The starting design is an 88-residue helical minibinder modelled against a bacterial response regulator receiver protein.

Target sequence: MKTILFVEDEPTLQKTLSLALEQEGYTVKNALDGEIGLNLAKEIKPDLILLDLILPKMDGFEVLDELKKDDSTKSIPVIVLTNLESSQDIEKALVLGANTYLVKANYDLKEVIDKVKENIK

Starting design: MEEELVEEVLDRLEEAMGSRDAEDIRRKLERAFVQFLFVLERVAEDEEEYRRIRHEARRMRREARRANDERSMRRFLRFLKSLVHRLQ

This is the structural model for those sequences.
Amino acid sequence: MKTILFVEDEPTLQKTLSLALEQEGYTVKNALDGEIGLNLAKEIKPDLILLDLILPKMDGFEVLDELKKDDSTKSIPVIVLTNLESSQDIEKALVLGANTYLVKANYDLKEVIDKVKENIK
Amino acid sequence: MEEELVEEVLDRLEEAMGSRDAEDIRRKLERAFVQFLFVLERVAEDEEEYRRIRHEARRMRREARRANDERSMRRFLRFLKSLVHRLQ
């Protein structure tokens, strides 16, 4: 059983994507802000992290940076799933170590699930 | 459960429509649009209905973003709200 950590502050989107991922056989753990997300990543060591960059408390770039600096979490694949779409934001996330960058408005649920399957192994 | 998701999208659209600040409308609209698409994909009668509505909604989004004014954003919000009501 593979575990996905989904860090997202919007509850409806959390529910919708979590239900879809659970139907694919994944266990999903949710965090509503970056600080909780970082703490859960260290505690549970998920098989993949879905990370929004626009988060309350600790912003998502900071979360990503912390994950990739820590030996215990740096190997966990991170898919950024966010509304930020500038080339500067995309480049920054990739340099910090994100495996993939998905702009929410451009991807269907099925496409997000496909990207998860590609990266979680 | 899926009826709850549809109602939650309506709530987000109503919040955006109630805003008096164009920048606030824009932020709320973008969040509501993503929620709309994800919920639509789960609740649409079939894949063709989903694709048809998605294409129409994405077209309206592009038009609203090009115009980039409060009137166009409110028109788009009303459009999205009408689509959500059809899902109920």
């Amino acid at each position: 059983m593979k575990t996905i950590l989904f860090v997202e502050d919007e509850p409806t989107l959390q529910k919708t994507l979590s239900l879809a991922l659970e139907q694919e056989g994944y266990t999903v753990k949710n965090a509503l802000d970056g600080e909780i997300g970082l703490n859960l990543a260290k505690e549970i060591k998920p098989d993949l992290i879905l990370l929004d960059l626009i988060l309350p408390k600790m912003d998502g770039f900071e979360v990503l940076d912390e994950l990739k600096k820590d030996d215990s979490t740096k190997s966990i694949p991170v898919i950024v799933l966010t509304n930020l779409e500038s080339s500067q934001d995309i480049e920054k996330a990739l340099v910090l170590g994100a495996n993939t960058y998905l702009v929410k408005a451009n991807y269907d649920l099925k496409e997000v699930i496909d990207k998860v399957k590609e990266n979680i192994k | 459960m899926e009826e709850e998701l549809v109602e939650e999208v309506l709530d987000r659209l109503e919040e955006a429509m109630g805003s008096r600040d164009a920048e606030d409308i824009r932020r709320k609209l973008e969040r509501a649009f993503v929620q709309f698409l994800f919920v639509l994909e789960r609740v649409a009668e079939d894949e063709e209905e989903y694709r048809r509505i998605r294409h129409e909604a994405r077209r309206m989004r592009r038009e609203a973003r090009r115009a980039n004014d409060e009137r166009s954003m409110r028109r788009f919000l009303r459009f999205l709200k009408s689509l959500v009501h059809r899902l109920q």

The binder's second helix lies across the target, setting Val34 and Phe38 against target Leu13 and its neighbours. Its first helix meets target Thr12 and Lys15, while its third reaches target Glu85, Asp108 and Lys110. All structures and binding effects here are computed predictions, not experimental findings.

Every replacement is made in the binder and judged against the working design, the best so far, which is initially the starting design.

Suppose Glu4→Arg were present. Would predicted binding be poorer?

Result: Yes, poorer. Glu4, in the first helix, forms a salt bridge with target Lys15. Arginine puts two positive charges together instead, which may explain why the model finds no reliable placement for the binder.

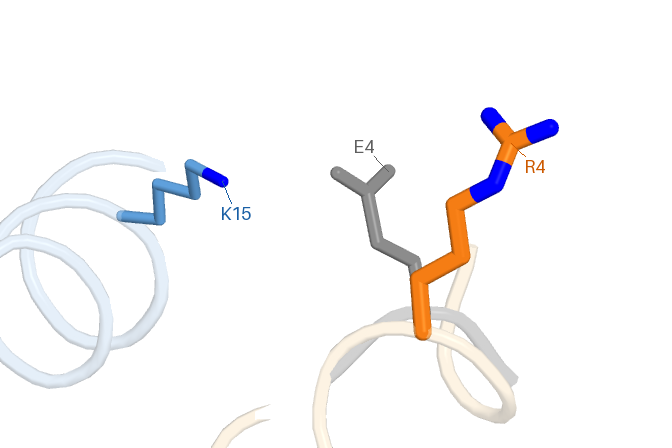
Glu4→Arg beside target Lys15, with the old side chain gray, the new one orange and target residues blue. The close-ups each come from a single predicted structure, whose polar contacts are dashed; a bond that most other predictions lack is treated as absent in the text.

Would Glu41→Ala hurt the binder's modelled grip?

Result: Yes, it would weaken it, leaving the pose uncertain. Although close to the like charge of target Asp108, Glu41 in the second helix packs against that residue and Leu109, and hydrogen-bonds to the target backbone at Leu109 and Lys110. Those bonds, which alanine cannot make, probably outweigh the repulsion.

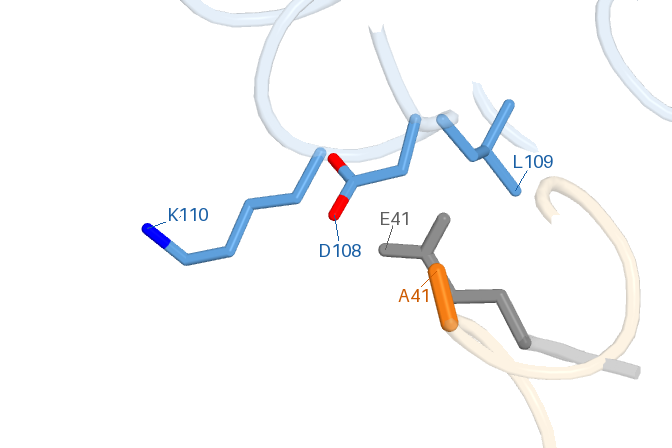
Glu41→Ala with target Asp108, Leu109 and Lys110.

Predict the effect of Glu30→Lys/Tyr50→Phe on complex formation.

Result: It is predicted to be disfavoured, with no dependable pose. Glu30 only grazes target Asn83, whereas Tyr50, in the third helix, hydrogen-bonds to target Asp108. Phenylalanine lacks the necessary hydroxyl, but the charge reversal could also contribute.

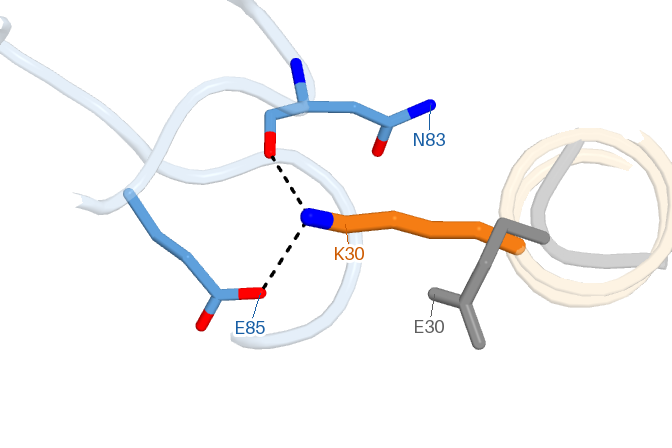
Glu30→Lys with target Asn83 and Glu85.

After Glu41→Pro, does predicted binding go down?

Result: Yes, it goes down, and the binder's position becomes unclear. Like alanine, proline cannot accept hydrogen bonds from the target backbone through its side chain. It may also distort the second helix.

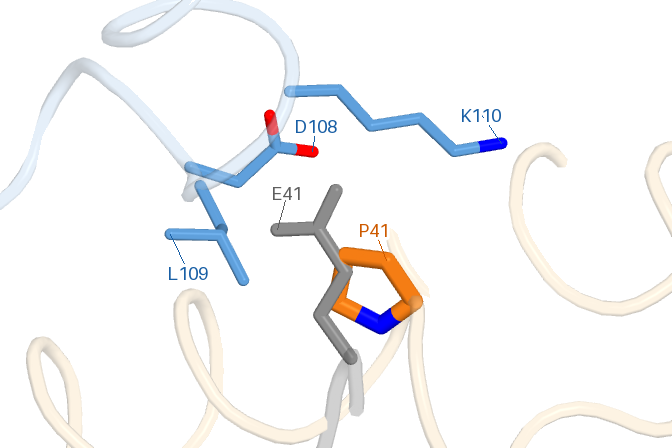
Glu41→Pro with target Asp108, Leu109 and Lys110.

With Phe38→Gln/Arg54→Gln, would the design be a poorer binder in the model?

Result: Yes, and no convincing complex emerges. Phe38 rests against target Leu13, Thr16, Asp108 and Leu109, and Arg54 forms a salt bridge with that aspartate. The glutamines remove both a hydrophobic ring and a charge pair, and either loss could be responsible.

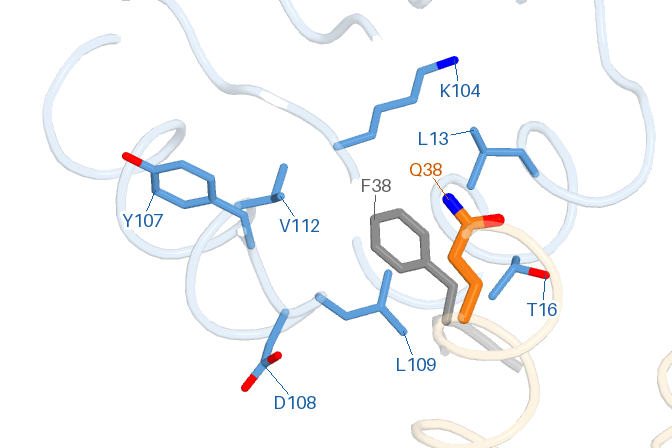
Phe38→Gln, laid onto the earlier design's pose, with target residues including Leu13 and Leu109.

Would Arg31→His hurt predicted binding?

Result: Yes, it would weaken it, and the docking is unresolved. Arg31, in the second helix, pairs with target Asp9 and lies against Glu10. Shorter and mostly uncharged, histidine probably serves this acidic loop less well.

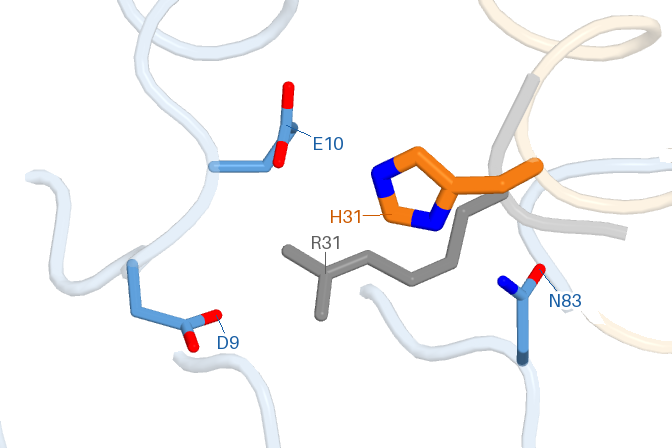
Arg31→His with target Asp9, Glu10 and Asn83.

Predict how Val39→Glu affects complex formation.

Result: It is predicted to be disfavoured, with no clear binding mode. Val39, in the second helix, only brushes target Thr12 and Thr16, so lost contacts explain little. A charge may be costly at this edge of the interface.

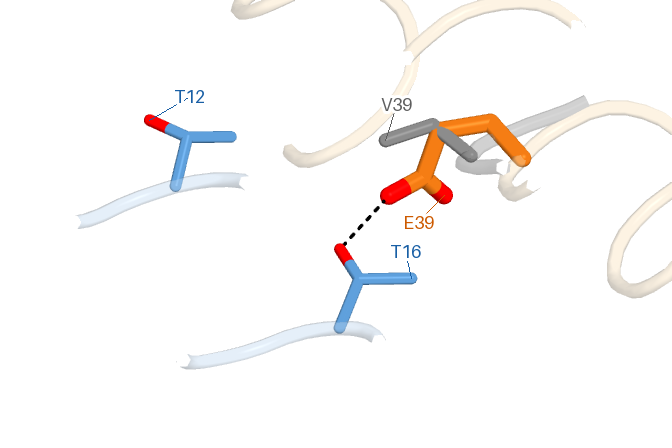
Val39→Glu with target Thr12 and Thr16.

Does computed binding drop after Glu8→Leu?

Result: Yes, it drops, and the model cannot place the binder with confidence. Glu8, in the first helix, hydrogen-bonds to target Thr12 and forms a salt bridge with Lys15. Leucine could still offer packing, but neither polar interaction.

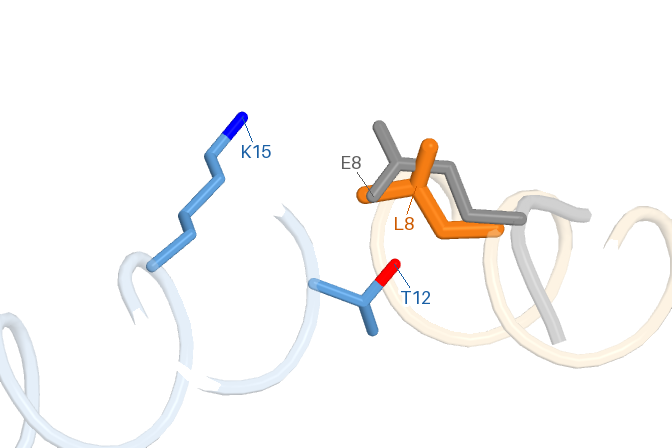
Glu8→Leu with target Thr12 and Lys15.

Suppose the binder carried Gln35→Lys. Would it be expected to bind more poorly?

Result: Yes, more poorly, with its orientation in doubt. Gln35, in the second helix, hydrogen-bonds to target Glu10 and packs against it and Thr12. Lysine might seem a natural partner for glutamate, and the contacts do not explain the loss.

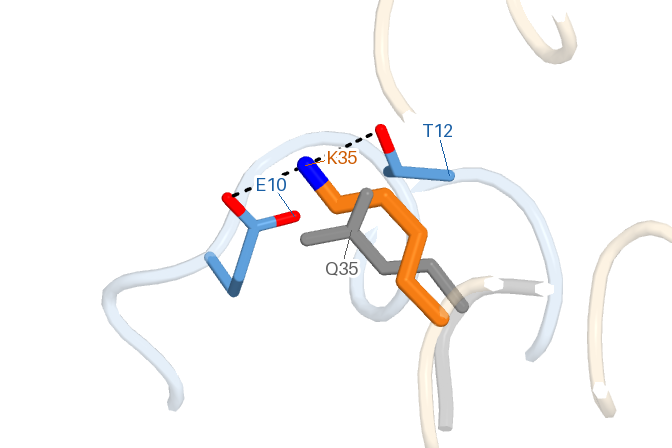
Gln35→Lys with target Glu10 and Thr12.

Would Arg12→Leu loosen the predicted grip?

Result: Yes, it would, and no trustworthy pose remains. Binder Arg12, in the first helix, hardly meets target Glu10 and Thr12, so direct contacts offer little explanation. Its charge may help from a distance.

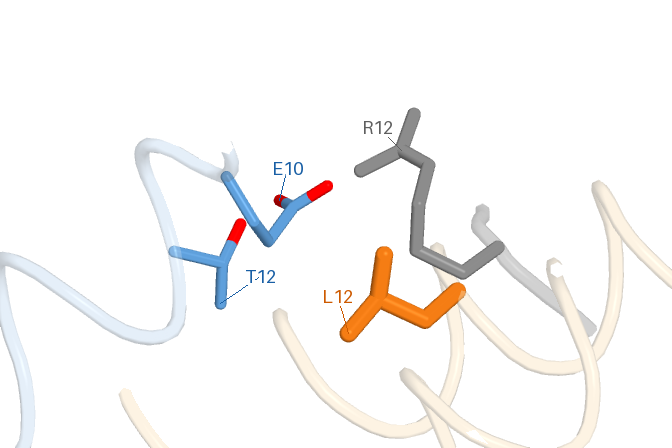
Arg12→Leu with target Glu10 and Thr12.

What does Arg58→Glu do to predicted complex formation?

Result: It disfavours it, leaving the arrangement uncertain. Arg58, in the third helix, donates a hydrogen bond to the backbone of target Ala105. Glutamate cannot do this, and its charge may be repelled by nearby target Asp108.

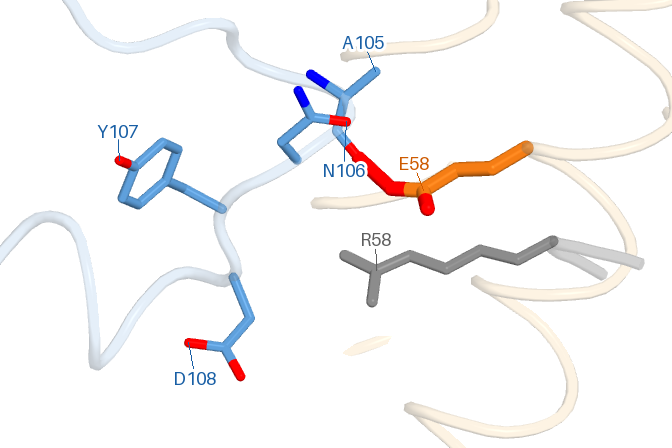
Arg58→Glu with target Ala105, Asn106, Tyr107 and Asp108.

After Glu41→Lys/Arg42→Thr, does modelled binding fall?

Result: Yes, it falls, without a reliable pose. Lysine could complement target Asp108 but cannot reproduce Glu41's bonds to the target backbone. Next door, Arg42 lies along target Thr16, Leu19 and Leu109 and hydrogen-bonds to Gln23, a span probably beyond threonine. The two effects cannot be separated.

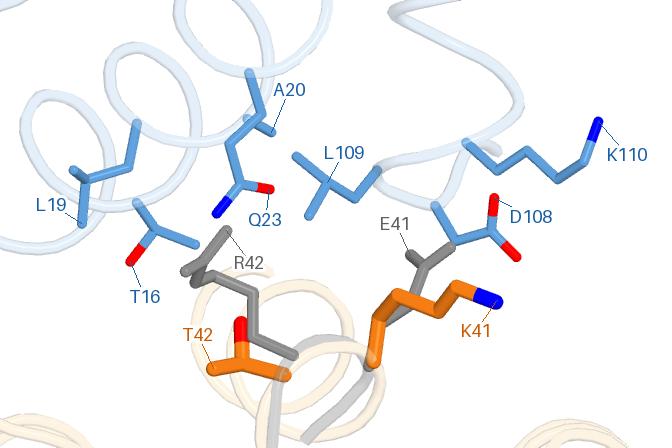
Glu41→Lys/Arg42→Thr with target residues including Leu19, Gln23, Asp108 and Leu109.

Suppose Leu5→Tyr/Phe38→Ile were present. Would predicted binding be poorer?

Result: Yes, poorer, and the fit is undetermined. Leu5, in the first helix, packs against target Lys15, where tyrosine adds bulk. Isoleucine stays hydrophobic but has less reach than Phe38 toward target Leu13 and Leu109. Either change might be the cause.

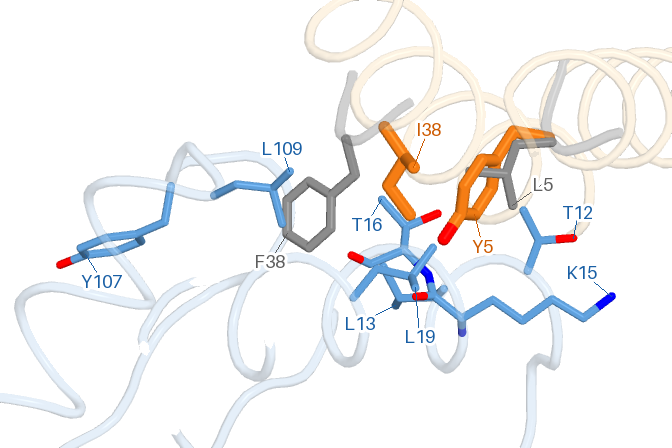
Leu5→Tyr/Phe38→Ile, laid onto the earlier design's pose, with target residues including Leu13, Lys15 and Leu109.

Would Glu8→Asn hurt the computed grip?

Result: Yes, it would weaken it, with no settled placement. Asparagine can hydrogen-bond, but it is shorter and cannot form a salt bridge with target Lys15. Taken with the leucine variant, this suggests that the position needs glutamate's charge, perhaps together with its reach.

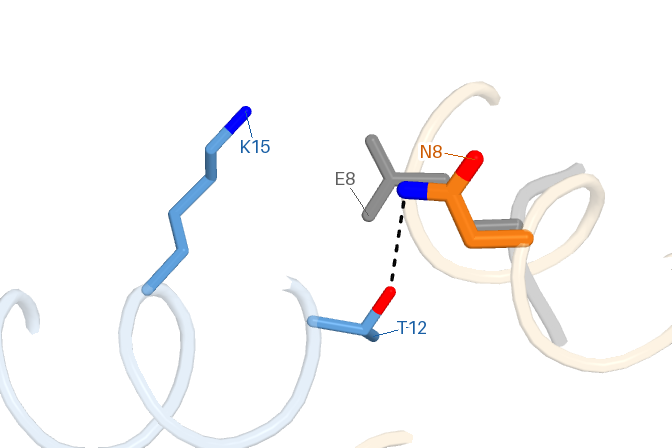
Glu8→Asn with target Thr12 and Lys15.

Predict the effect of Phe38→Met on complex formation.

Result: It is predicted to be disfavoured, and the pose is doubtful. Methionine is hydrophobic but slender and flexible. The patch around target Leu13 and Leu109 seems to prefer a broad, rigid ring.

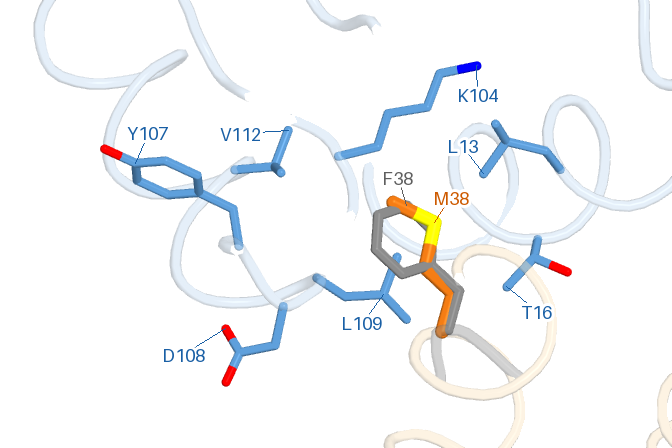
Phe38→Met with target residues including Leu13, Thr16 and Leu109.

After Arg42→Tyr, does predicted binding go down?

Result: No, it goes up. Tyrosine keeps arginine's contacts with target Thr16, Leu19 and Leu109 and the hydrogen bond to Gln23, while adding packing against Ala20 and Gln23. Binder Val39 also settles against target Thr16. A ring with a polar tip appears to suit this largely nonpolar surface with its polar rim. This becomes the working design.

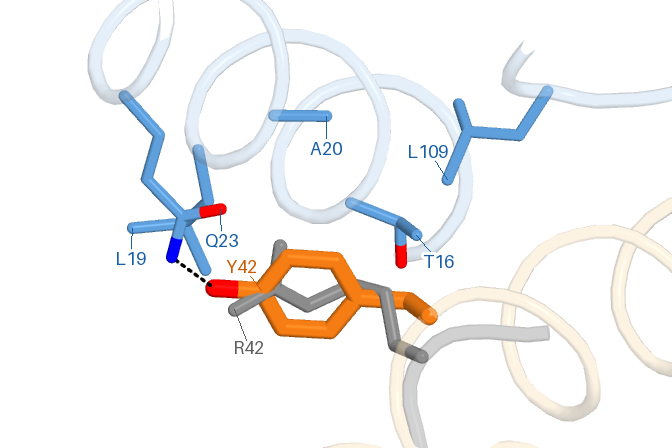
Arg42→Tyr with target Thr16, Leu19, Ala20, Gln23 and Leu109.

Suppose Phe38→Trp were added. Would the binder be poorer in the model?

Result: No, far better. In the working design, Phe38 packs against only target Leu13 and Leu109. Tryptophan also reaches Leu17, Leu81 and Lys104, and hydrogen-bonds to the backbone of target Tyr107. It seems to fill a pocket that the smaller side chains cannot, with its ring NH supplying a polar anchor. Binder Gln35 gains contact with target Leu13, while Val39 loses its packing on Thr16. The replacement is carried forward.

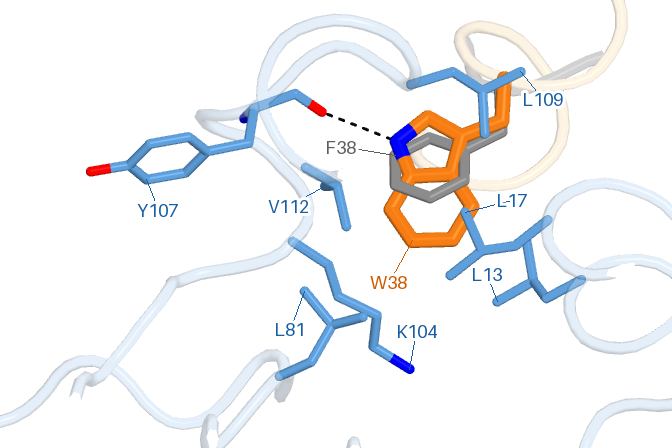
Phe38→Trp with target Leu13, Leu17, Leu81, Lys104, Tyr107, Leu109 and Val112.

Would Glu41→Ala/Tyr42→Phe hurt the predicted grip?

Result: Yes, it would weaken it. Ala41 merely skims target Leu109, without glutamate's bonds to the backbone. Phe42 keeps most of tyrosine's packing but loses target Gln23. Elsewhere, binder Leu5 gains contact with target Thr16, and Arg58 loses its bond to target Ala105. The alanine was unfavourable alone earlier, so the missing hydroxyl's share is unknown.

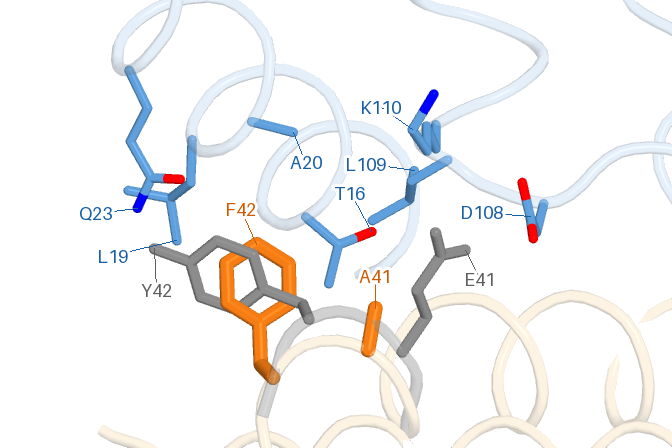
Glu41→Ala/Tyr42→Phe with target residues including Gln23, Asp108, Leu109 and Lys110.

Predict how Gln35→Thr/Leu83→Glu affects complex formation.

Result: It is predicted to be favoured. Threonine keeps the hydrogen bond to target Glu10 and the packing on Thr12, but gives up Gln35's bond to Thr12 and contact with Leu13. Binder position 83, in the fourth helix, has no lasting target contact before or after.

Elsewhere, Trp38 reaches target Val112, Val39 regains Thr16 and Glu47 pairs with target Lys110, although Arg58 loses its bond to Ala105. The shorter threonine may let the helix sit closer, but neither replacement can be credited alone. Both are kept.

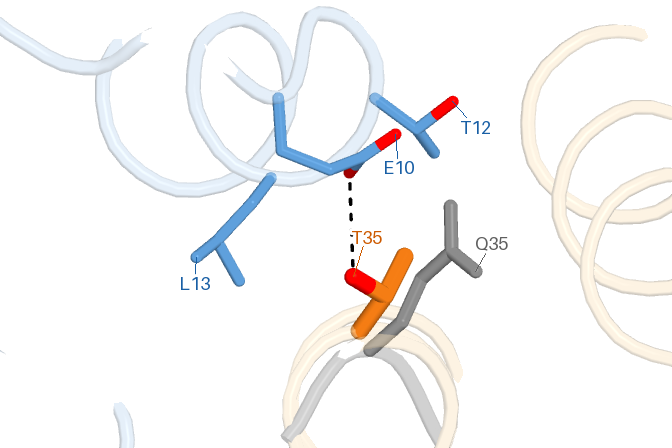
Gln35→Thr with target Glu10, Thr12 and Leu13.

The best design overall therefore carries Gln35→Thr/Phe38→Trp/Arg42→Tyr/Leu83→Glu. It is predicted to bind far better than the starting design, with a confidently modelled interface.

Final design: MEEELVEEVLDRLEEAMGSRDAEDIRRKLERAFVTFLWVLEYVAEDEEEYRRIRHEARRMRREARRANDERSMRRFLRFLKSEVHRLQ

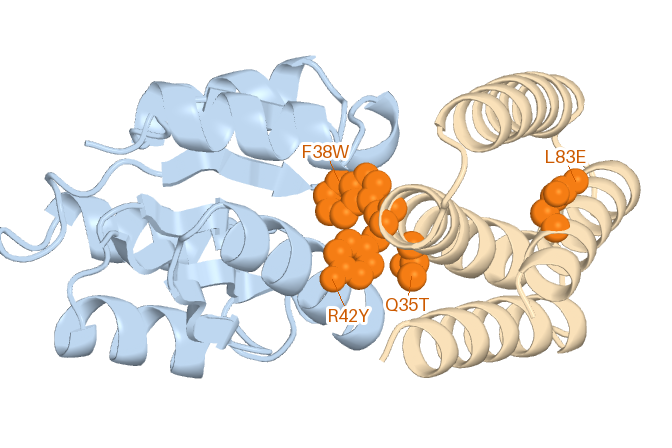
The final complex, with the target pale blue, the binder pale orange and side chains that differ from the start as orange spheres.

Against this target, the predictions favour an aromatic core on the binder's second helix. Position 38 does best as tryptophan, filling the hydrophobic pocket among target Leu13, Leu17, Leu81, Leu109 and Val112 and bonding to the Tyr107 backbone. Position 42 suits tyrosine, covering target Leu19 and Ala20 and bonding to Gln23. Binder Val34 adds nonpolar packing alongside.

Around that core, the predictions favour specific polar partners: Glu41 for the target backbone at Leu109 and Lys110, Glu8 for target Thr12 and Lys15, and Arg31 for target Asp9. Position 35 accommodates glutamine or threonine beside target Glu10, with threonine tested only alongside Glu83. In the final model, binder Tyr50, Arg54 and Arg58 gather around target Asp108, while Glu47 and Arg65 pair with target Lys110 and Glu85.

The predictions argue against smaller side chains at binder position 38, removing the charges at 8, 12, 31 or 41, reversing those at 4 or 58, and placing lysine at 35 or glutamate at 39. Glu41 is worth keeping even beside a like charge, apparently for its hydrogen bonds to the target backbone.